Target, the Ntr-type mannitol/fructose-specific phosphotransferase system IIA component from Treponema: MVLQQIFSENTIIMNLESESKDELFHEMVQKIVDACPAVDRKAALESLFSREEKMTTGIVYQVAIPHGVMDSIDTACGAVGISKKGIEYGSLDGNAVHYVFMFLFSADDNSGHLKALKELSCLLQKPDFTRKLSDASSPKEVLSLLRDTE

Starting design, a 94-residue minibinder: GLLTEDEIEAFFLENEEFKELMDEYPPVALIILQDLLDIAEKEVKKLKEESDDSDDSDEEEHEKILREFDSLIENLRELLEEIIEELEEEEEEQ

In silico complex, binder last:
Amino acid sequence: MVLQQIFSENTIIMNLESESKDELFHEMVQKIVDACPAVDRKAALESLFSREEKMTTGIVYQVAIPHGVMDSIDTACGAVGISKKGIEYGSLDGNAVHYVFMFLFSADDNSGHLKALKELSCLLQKPDFTRKLSDASSPKEVLSLLRDTE
Amino acid sequence: GLLTEDEIEAFFLENEEFKELMDEYPPVALIILQDLLDIAEKEVKKLKEESDDSDDSDEEEHEKILREFDSLIENLRELLEEIIEELEEEEEEQ
């Protein structure tokens, strides 16, 4: 399970304060940097915006999966955020984003990169996954939902 | 590690799980396709830089590999466009 190695209780944000994509990237990157000191904040933001410029990572069902590829890290790091009020993200379906899965991947591990997104896709296809996220009351509960890929 | 052209094709063209993802949850498939395209384009760039340093005996094999990557990139772009069109049609119906 790659997702369990990427996310921890310290990188789960139960109520995001951001209202826009730019604010969101700064808010979540700060959480990642606090938990993963090897991550350079400026480089992380640059990698996330660089990927986002190619095509929005705001998908459907109020979900976004912002991610960046970094030369300077050996191990993927990430954060999960839940927004009660919603974020103006520029999603494919034009709706606000409420569930955010942010990843910073190592440029040297494309397999881990693709595997993480594939594992997340399996979770997103499960009935009630986003409802369970919105009902979660703690980072531990959110993290336990990420373990249920099989 | 870097993905080879064969690994990208196996993940993508022959992967039944990914085909199901495209049918059931196209927006995530779209994200993965864009990432695969980026990876493939980086590999082509590296191979072209190596070709500039190569000599005669390796040139035919190198050109074959580049043609295979170029074909893969074209296939990835076509599929990306198909999924985008599907998503735009679904949005208009809402």

The site spans the target's R51 to Y61, the nearby I65 and H67, and a helical stretch from N110 to Q125. The binder lays its third helix across this surface, with further contacts from the segments before it. All structures are computed, and every verdict on binding comes from those models rather than from measurement. Each round alters the best design so far, called the template.

## Round 1: position 35

The change is D to E at position 35, in the binder's third helix. D35 forms a salt bridge with the target's R51 and hydrogen bonds with its H67 and H113. On this prediction, the change would make binding far weaker.

The model no longer places the binder reliably. Glutamate keeps the charge but is one methylene longer, which probably puts the carboxylate out of register with its partners. The template keeps D35.

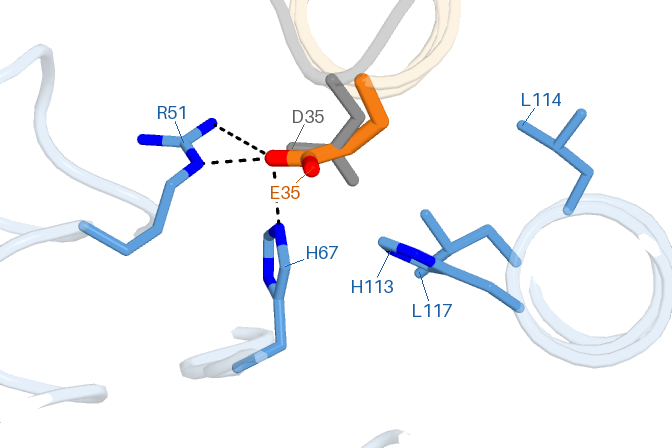
D to E at position 35 beside the target's R51, H67 and H113, with the old side chain gray, the new one orange and target residues blue. Here and below, any dashes link polar atoms that lie close in one sampled model; the discussion ignores those that don't recur across predictions.

## Round 2: position 91

E becomes L at position 91, late in the binder's fourth helix, where the glutamate only grazes the target's L92. It is this leucine variant that is assessed here, and its predicted binding is stronger than the template's.

L91 rests against the target's L92 and D93. A nonpolar side chain likely suits the neighboring leucine, and removing a negative charge near D93 may also help. The change is carried forward.

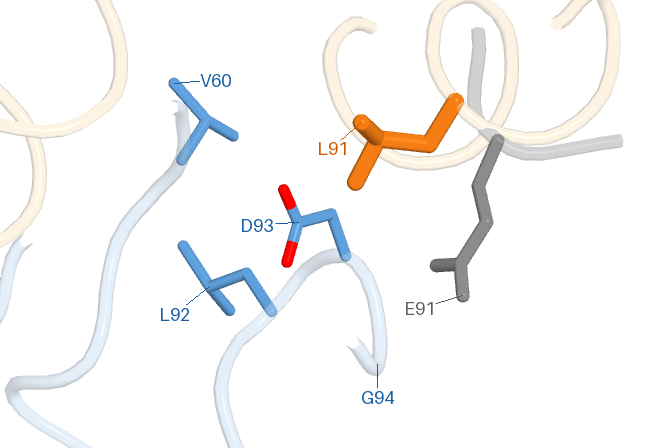
E to L at position 91, near the target's L92 and D93.

## Round 3: positions 15 and 25

Two binder loop residues change: N to D at position 15 and Y to F at position 25. N15 has no lasting contact with the target, while Y25 lies against its Y61, L124 and Q125. Once both changes are in the sequence, affinity is expected to be higher.

D15 forms a salt bridge with the target's K118, which the binder's F12 now touches too. F25 keeps the tyrosine's partners and adds the target's V60. Charge pairing and a more hydrophobic ring are both plausible gains, but their effects cannot be separated. Both enter the template.

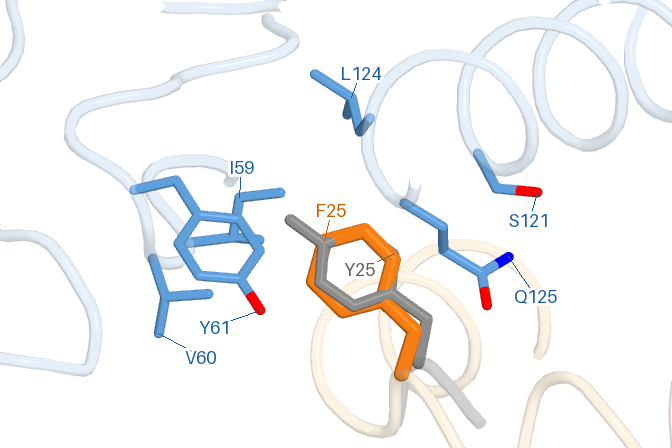
Y to F at position 25, among the target's V60, Y61, L124 and Q125.

## Round 4: position 28

The change is V to A at position 28, where the binder's third helix meets the target's S121. Binder with alanine here — a stronger predicted hit than the template.

A28 only brushes the target's I59 and S121. The binder's F25 gains I59, while its F12 leaves the target's K118 and its L80 leaves M55. The smaller side chain may let its neighbors settle better, though the contacts alone do not explain the gain. A28 is kept.

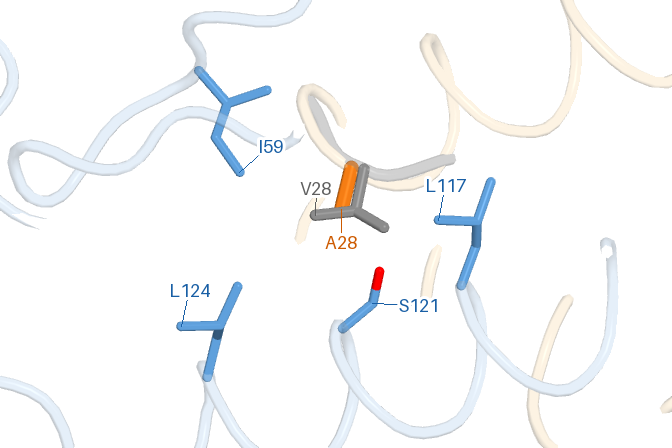
V to A at position 28, near the target's I59 and S121.

## Round 5: position 31

I becomes V at position 31, also in the third helix. I31 nestles against the target's T57, I59 and I65, and a backbone hydrogen bond links it to R51. On this prediction, the change would leave binding about the same.

V31 retains the hydrogen bond, T57 and I65 but loses I59, and the binder's I32 slips off the target's K118. A shorter branched side chain apparently fills enough of the pocket. The template is unchanged.

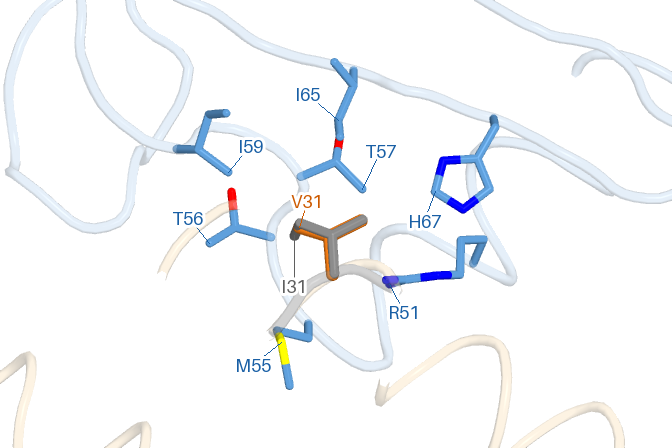
I to V at position 31, beside the target's R51, T57, I59 and I65.

## Round 6: positions 15 and 35

This round combines D to Y at position 15 with D to E at position 35. The binder's D15 pairs with the target's K118, and D35 engages R51, H67 and H113. The double variant is the one assessed here, and its modelled binding is far weaker than the template's.

No dependable arrangement of the complex emerges. E35 had that effect alone in round 1, so it could account for the whole loss, and the cost of Y15 is unknown. Neither is kept.

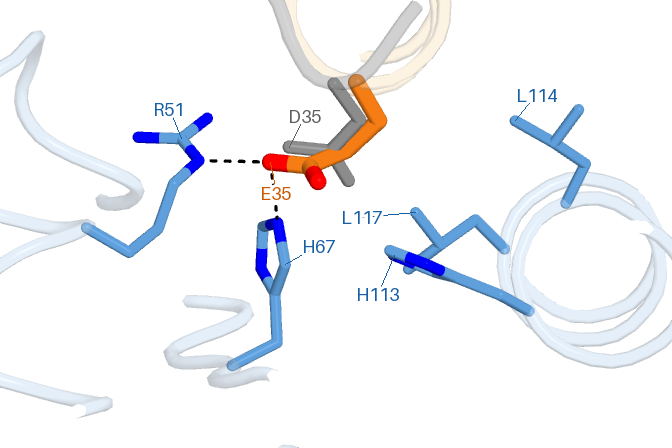
D to E at position 35, with the target's R51, H67 and H113.

## Round 7: position 32

The change is I to E at position 32, where the third helix leans on the target's L117 and K118. With glutamate in the sequence, affinity is expected to be much lower.

E32 still touches L117 and hydrogen bonds to the target's S121, but forms no salt bridge with K118. The binder's I31 also loses its backbone hydrogen bond to the target's R51. Partly burying a charge beside a leucine probably costs more than the new hydrogen bond returns. I32 stays.

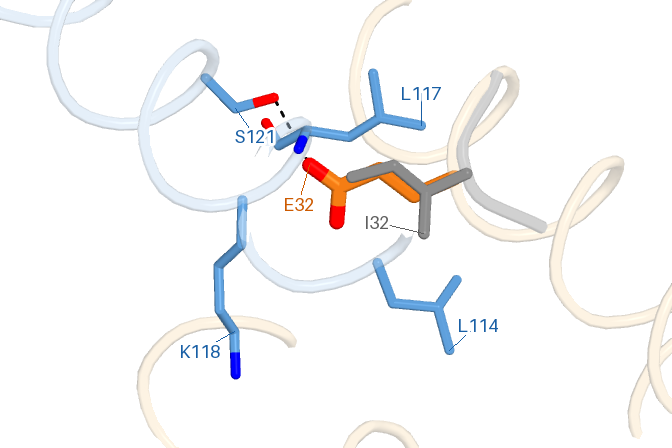
I to E at position 32, facing the target's L117, K118 and S121.

## Round 8: positions 1 and 2

At the binder's N-terminus, G becomes E at position 1 and L becomes I at position 2. G1 makes a backbone hydrogen bond with the target's D108, and L2 skims N110. Binder with both changes — a predicted hit comparable to the template.

E1 keeps that bond and adds hydrogen bonds to the target's N110 and S111, but brings its charge near the like-charged D109. I2 makes no persistent contact. The effects may cancel, or this end may simply matter little. Neither change is adopted.

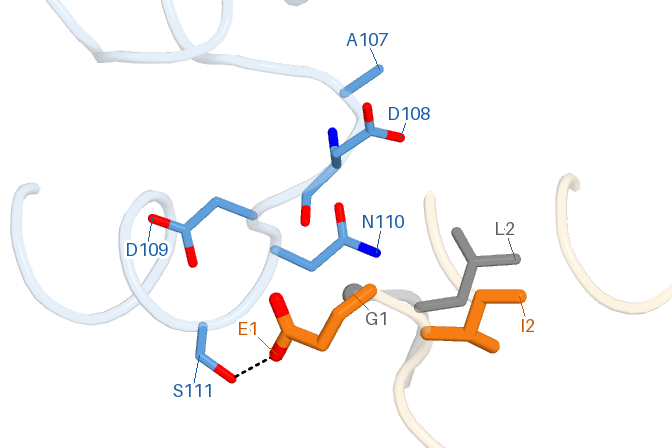
G to E at position 1 and L to I at position 2, near the target's D108, D109, N110 and S111.

## Round 9: positions 32 and 34

The third helix takes I to M at position 32 and Q to H at position 34. I32 touches the target's L117 and K118, and Q34 lies along R51 and M55. On this prediction, the pair would make binding weaker.

M32 keeps the isoleucine's partners. H34 holds M55 but loses R51, and the binder's D38 no longer lies snugly against the target's K54. The ring may fit this edge poorly, or the flexible methionine may anchor less well; neither is tested alone. The template stands.

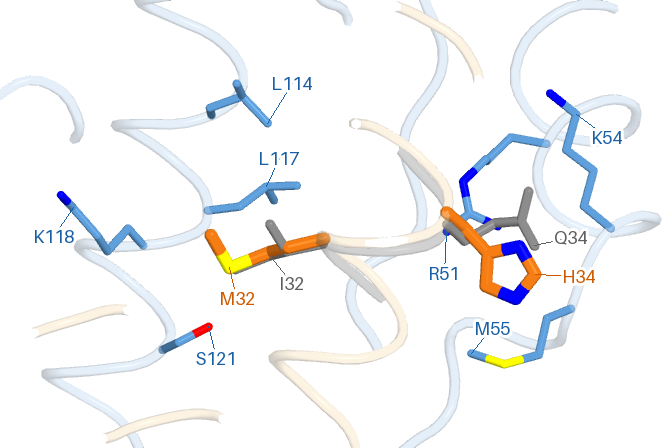
I to M at position 32 and Q to H at position 34, with the target's R51, M55, L117 and K118.

## Round 10: positions 24 and 31

The changes are E to N at position 24, in the second helix, and I to V at position 31. E24 grazes the target's Q125, while I31 contacts R51, T57, I59 and I65. Assessed together, they give predicted binding on par with the template's.

N24 is just as marginal at Q125, and V31 again gives up I59. Around the target's K118, the binder's F11 and L21 gain contact as I32 loses it. Both positions seem tolerant, and the template remains as it is.

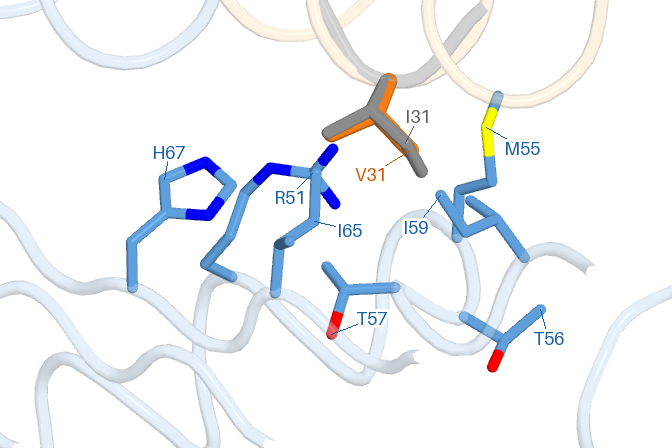
I to V at position 31, near the target's T57, I59 and I65.

## Round 11: positions 21 and 39

L becomes R at position 21, in the second helix, and I becomes M at position 39, in the third. L21 sits against the target's S121, and I39 against N110 and L114. Once these are in the sequence, computed affinity is far lower.

R21 lies against the target's C122 and Q125 instead, and M39 adds H113 to the old contacts. The binder's E17 loses its salt bridge with the target's K118. A bulky positive residue near that lysine may disturb the pairing, though M39 could also contribute. Both are dropped.

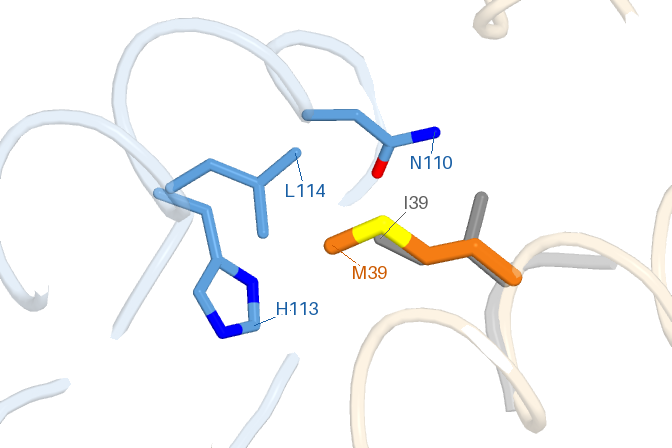
I to M at position 39, beside the target's N110, H113 and L114.

## Round 12: positions 9 and 87

The changes are E to L at position 9, in the first helix, and L to V at position 87, in the fourth. Neither original residue holds a contact with the target. Binder with this pair — predicted to be a stronger hit than the template.

L9 lightly touches the target's L114, and V87 its L92. The binder's first helix appears to reseat: E5 hydrogen bonds to the target's N110, I8 meets S111, and F12 replaces F11 against L114, while the binder's G1 and L3 let go. This shift may explain the gain, but neither change can be credited alone. Both join the template.

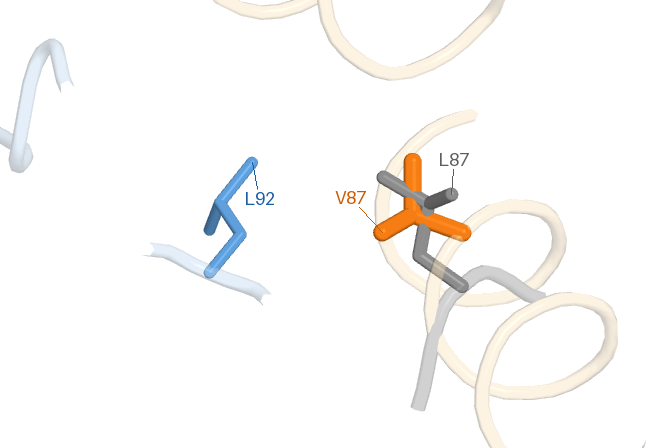
L to V at position 87, near the target's L92.

## Round 13: position 24

E becomes T at position 24, where the glutamate makes only glancing contact with the target's Q125. On this prediction, the change would make no real difference to binding.

T24 hydrogen bonds to Q125 through both side chain and backbone, and the binder's E17 gains the target's C122. Hydrogen bonds at the rim probably do little more than replace those with water. E24 stays.

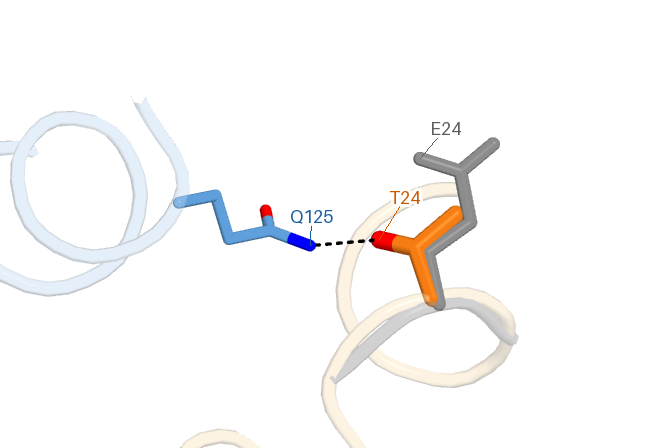
E to T at position 24, beside the target's Q125.

## Round 14: positions 26 and 31

This round pairs P to G at position 26 with I to V at position 31. P26 opens the third helix without engaging the target, and I31 now contacts the target's R51, I59 and I65. The modelled binding of this variant is far weaker than the template's.

G26 also stays clear of the target. V31 trades I59 for M55 and T57, and the first-helix contacts gained in round 12 disappear. Since V31 was tolerated earlier, suspicion falls on the glycine, which may loosen a junction that proline holds rigid. Neither is kept.

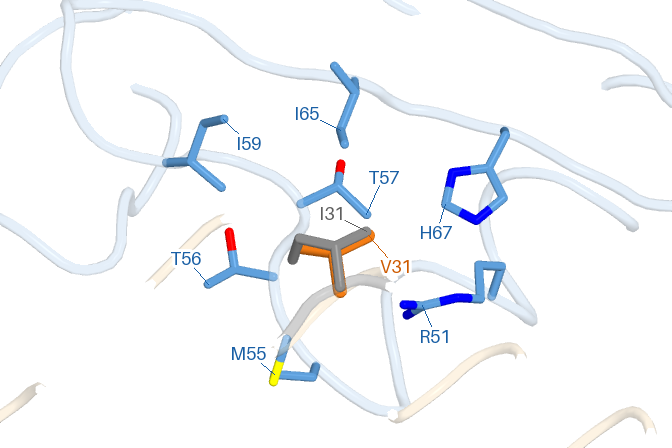
I to V at position 31, among the target's M55, T57, I59 and I65.

## Round 15: positions 68 and 92

In the binder's fourth helix, E becomes D at position 68 and E becomes A at position 92. Neither glutamate has a regular partner on the target. With both changes in the sequence, affinity is expected to be essentially unchanged.

The replacements stay off the interface too, which likely explains their lack of effect. The template is retained.

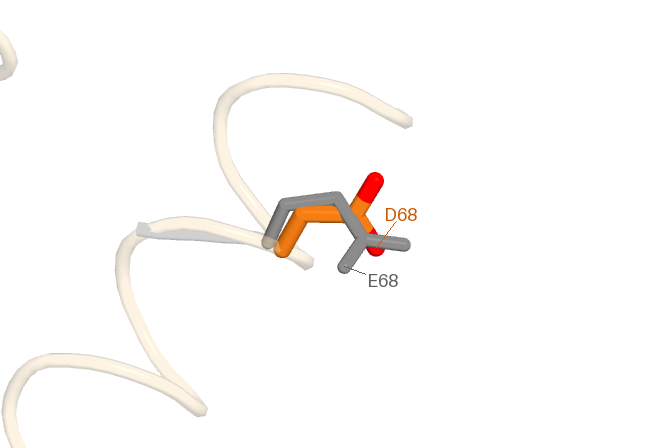
E to D at position 68, with no target residue close enough to draw.

## Round 16: position 31

The change is I to V at position 31, alone on the current template, where I31 touches the target's I59 and I65 and has its backbone hydrogen bond to R51. Binder with valine here — a comparable predicted hit to the template.

V31 keeps R51 and I65 and exchanges I59 for T57. The pocket seems to accept either side chain, which supports G26 as the main cause of the loss in round 14. I31 stays.

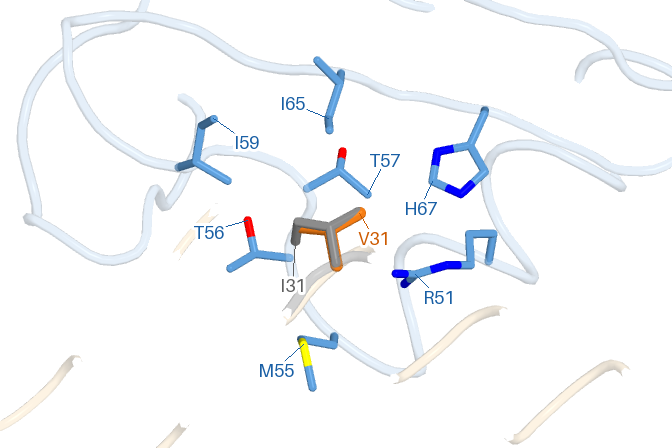
I to V at position 31, with the target's R51, T57, I59 and I65.

## What the predictions favor

The best design is the template from round 12: GLLTEDEILAFFLEDEEFKELMDEFPPAALIILQDLLDIAEKEVKKLKEESDDSDDSDEEEHEKILREFDSLIENLRELLEEIIEEVEEELEEQ

It carries L9, D15, F25, A28, V87 and L91. Its interface is modelled with confidence, and its predicted binding is far stronger than the starting design's.

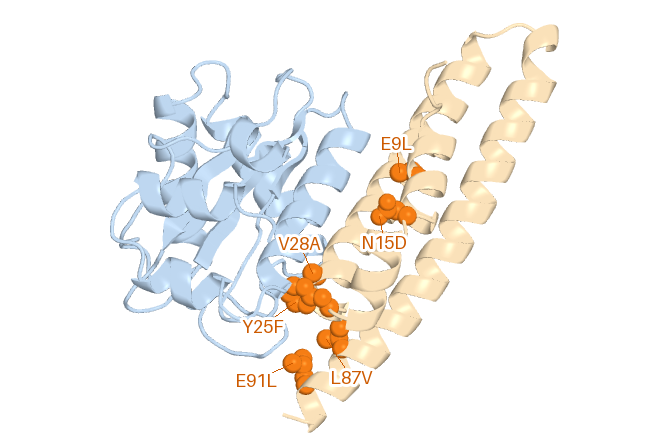
The final complex, with the target pale blue, the binder pale orange and side chains that differ from the start as orange spheres.

The predictions favor a third helix that presents aspartate at position 35 to the target's R51, H67 and H113. Nonpolar residues surround it: isoleucine or valine at 31 for the target's I65, isoleucine at 32 for L117, and L36 and I39 for L114. A small alanine is preferred to valine at 28.

Beyond this core, the best model sets the binder's F25 into the target's patch around V60, Y61 and L124, and favors leucine at 91 against the target's L92. Acidic binder residues meet the target's lysines, D15 and E17 at K118 and D38 at K54, although none is tested alone.

The predictions argue against lengthening D35, putting a negative charge at 32 and, by inference, replacing P26 with glycine. The pairs M32 with H34 and R21 with M39 are also disfavored. Extra hydrogen bonds at the rim, from positions 1 or 24, bring no predicted gain.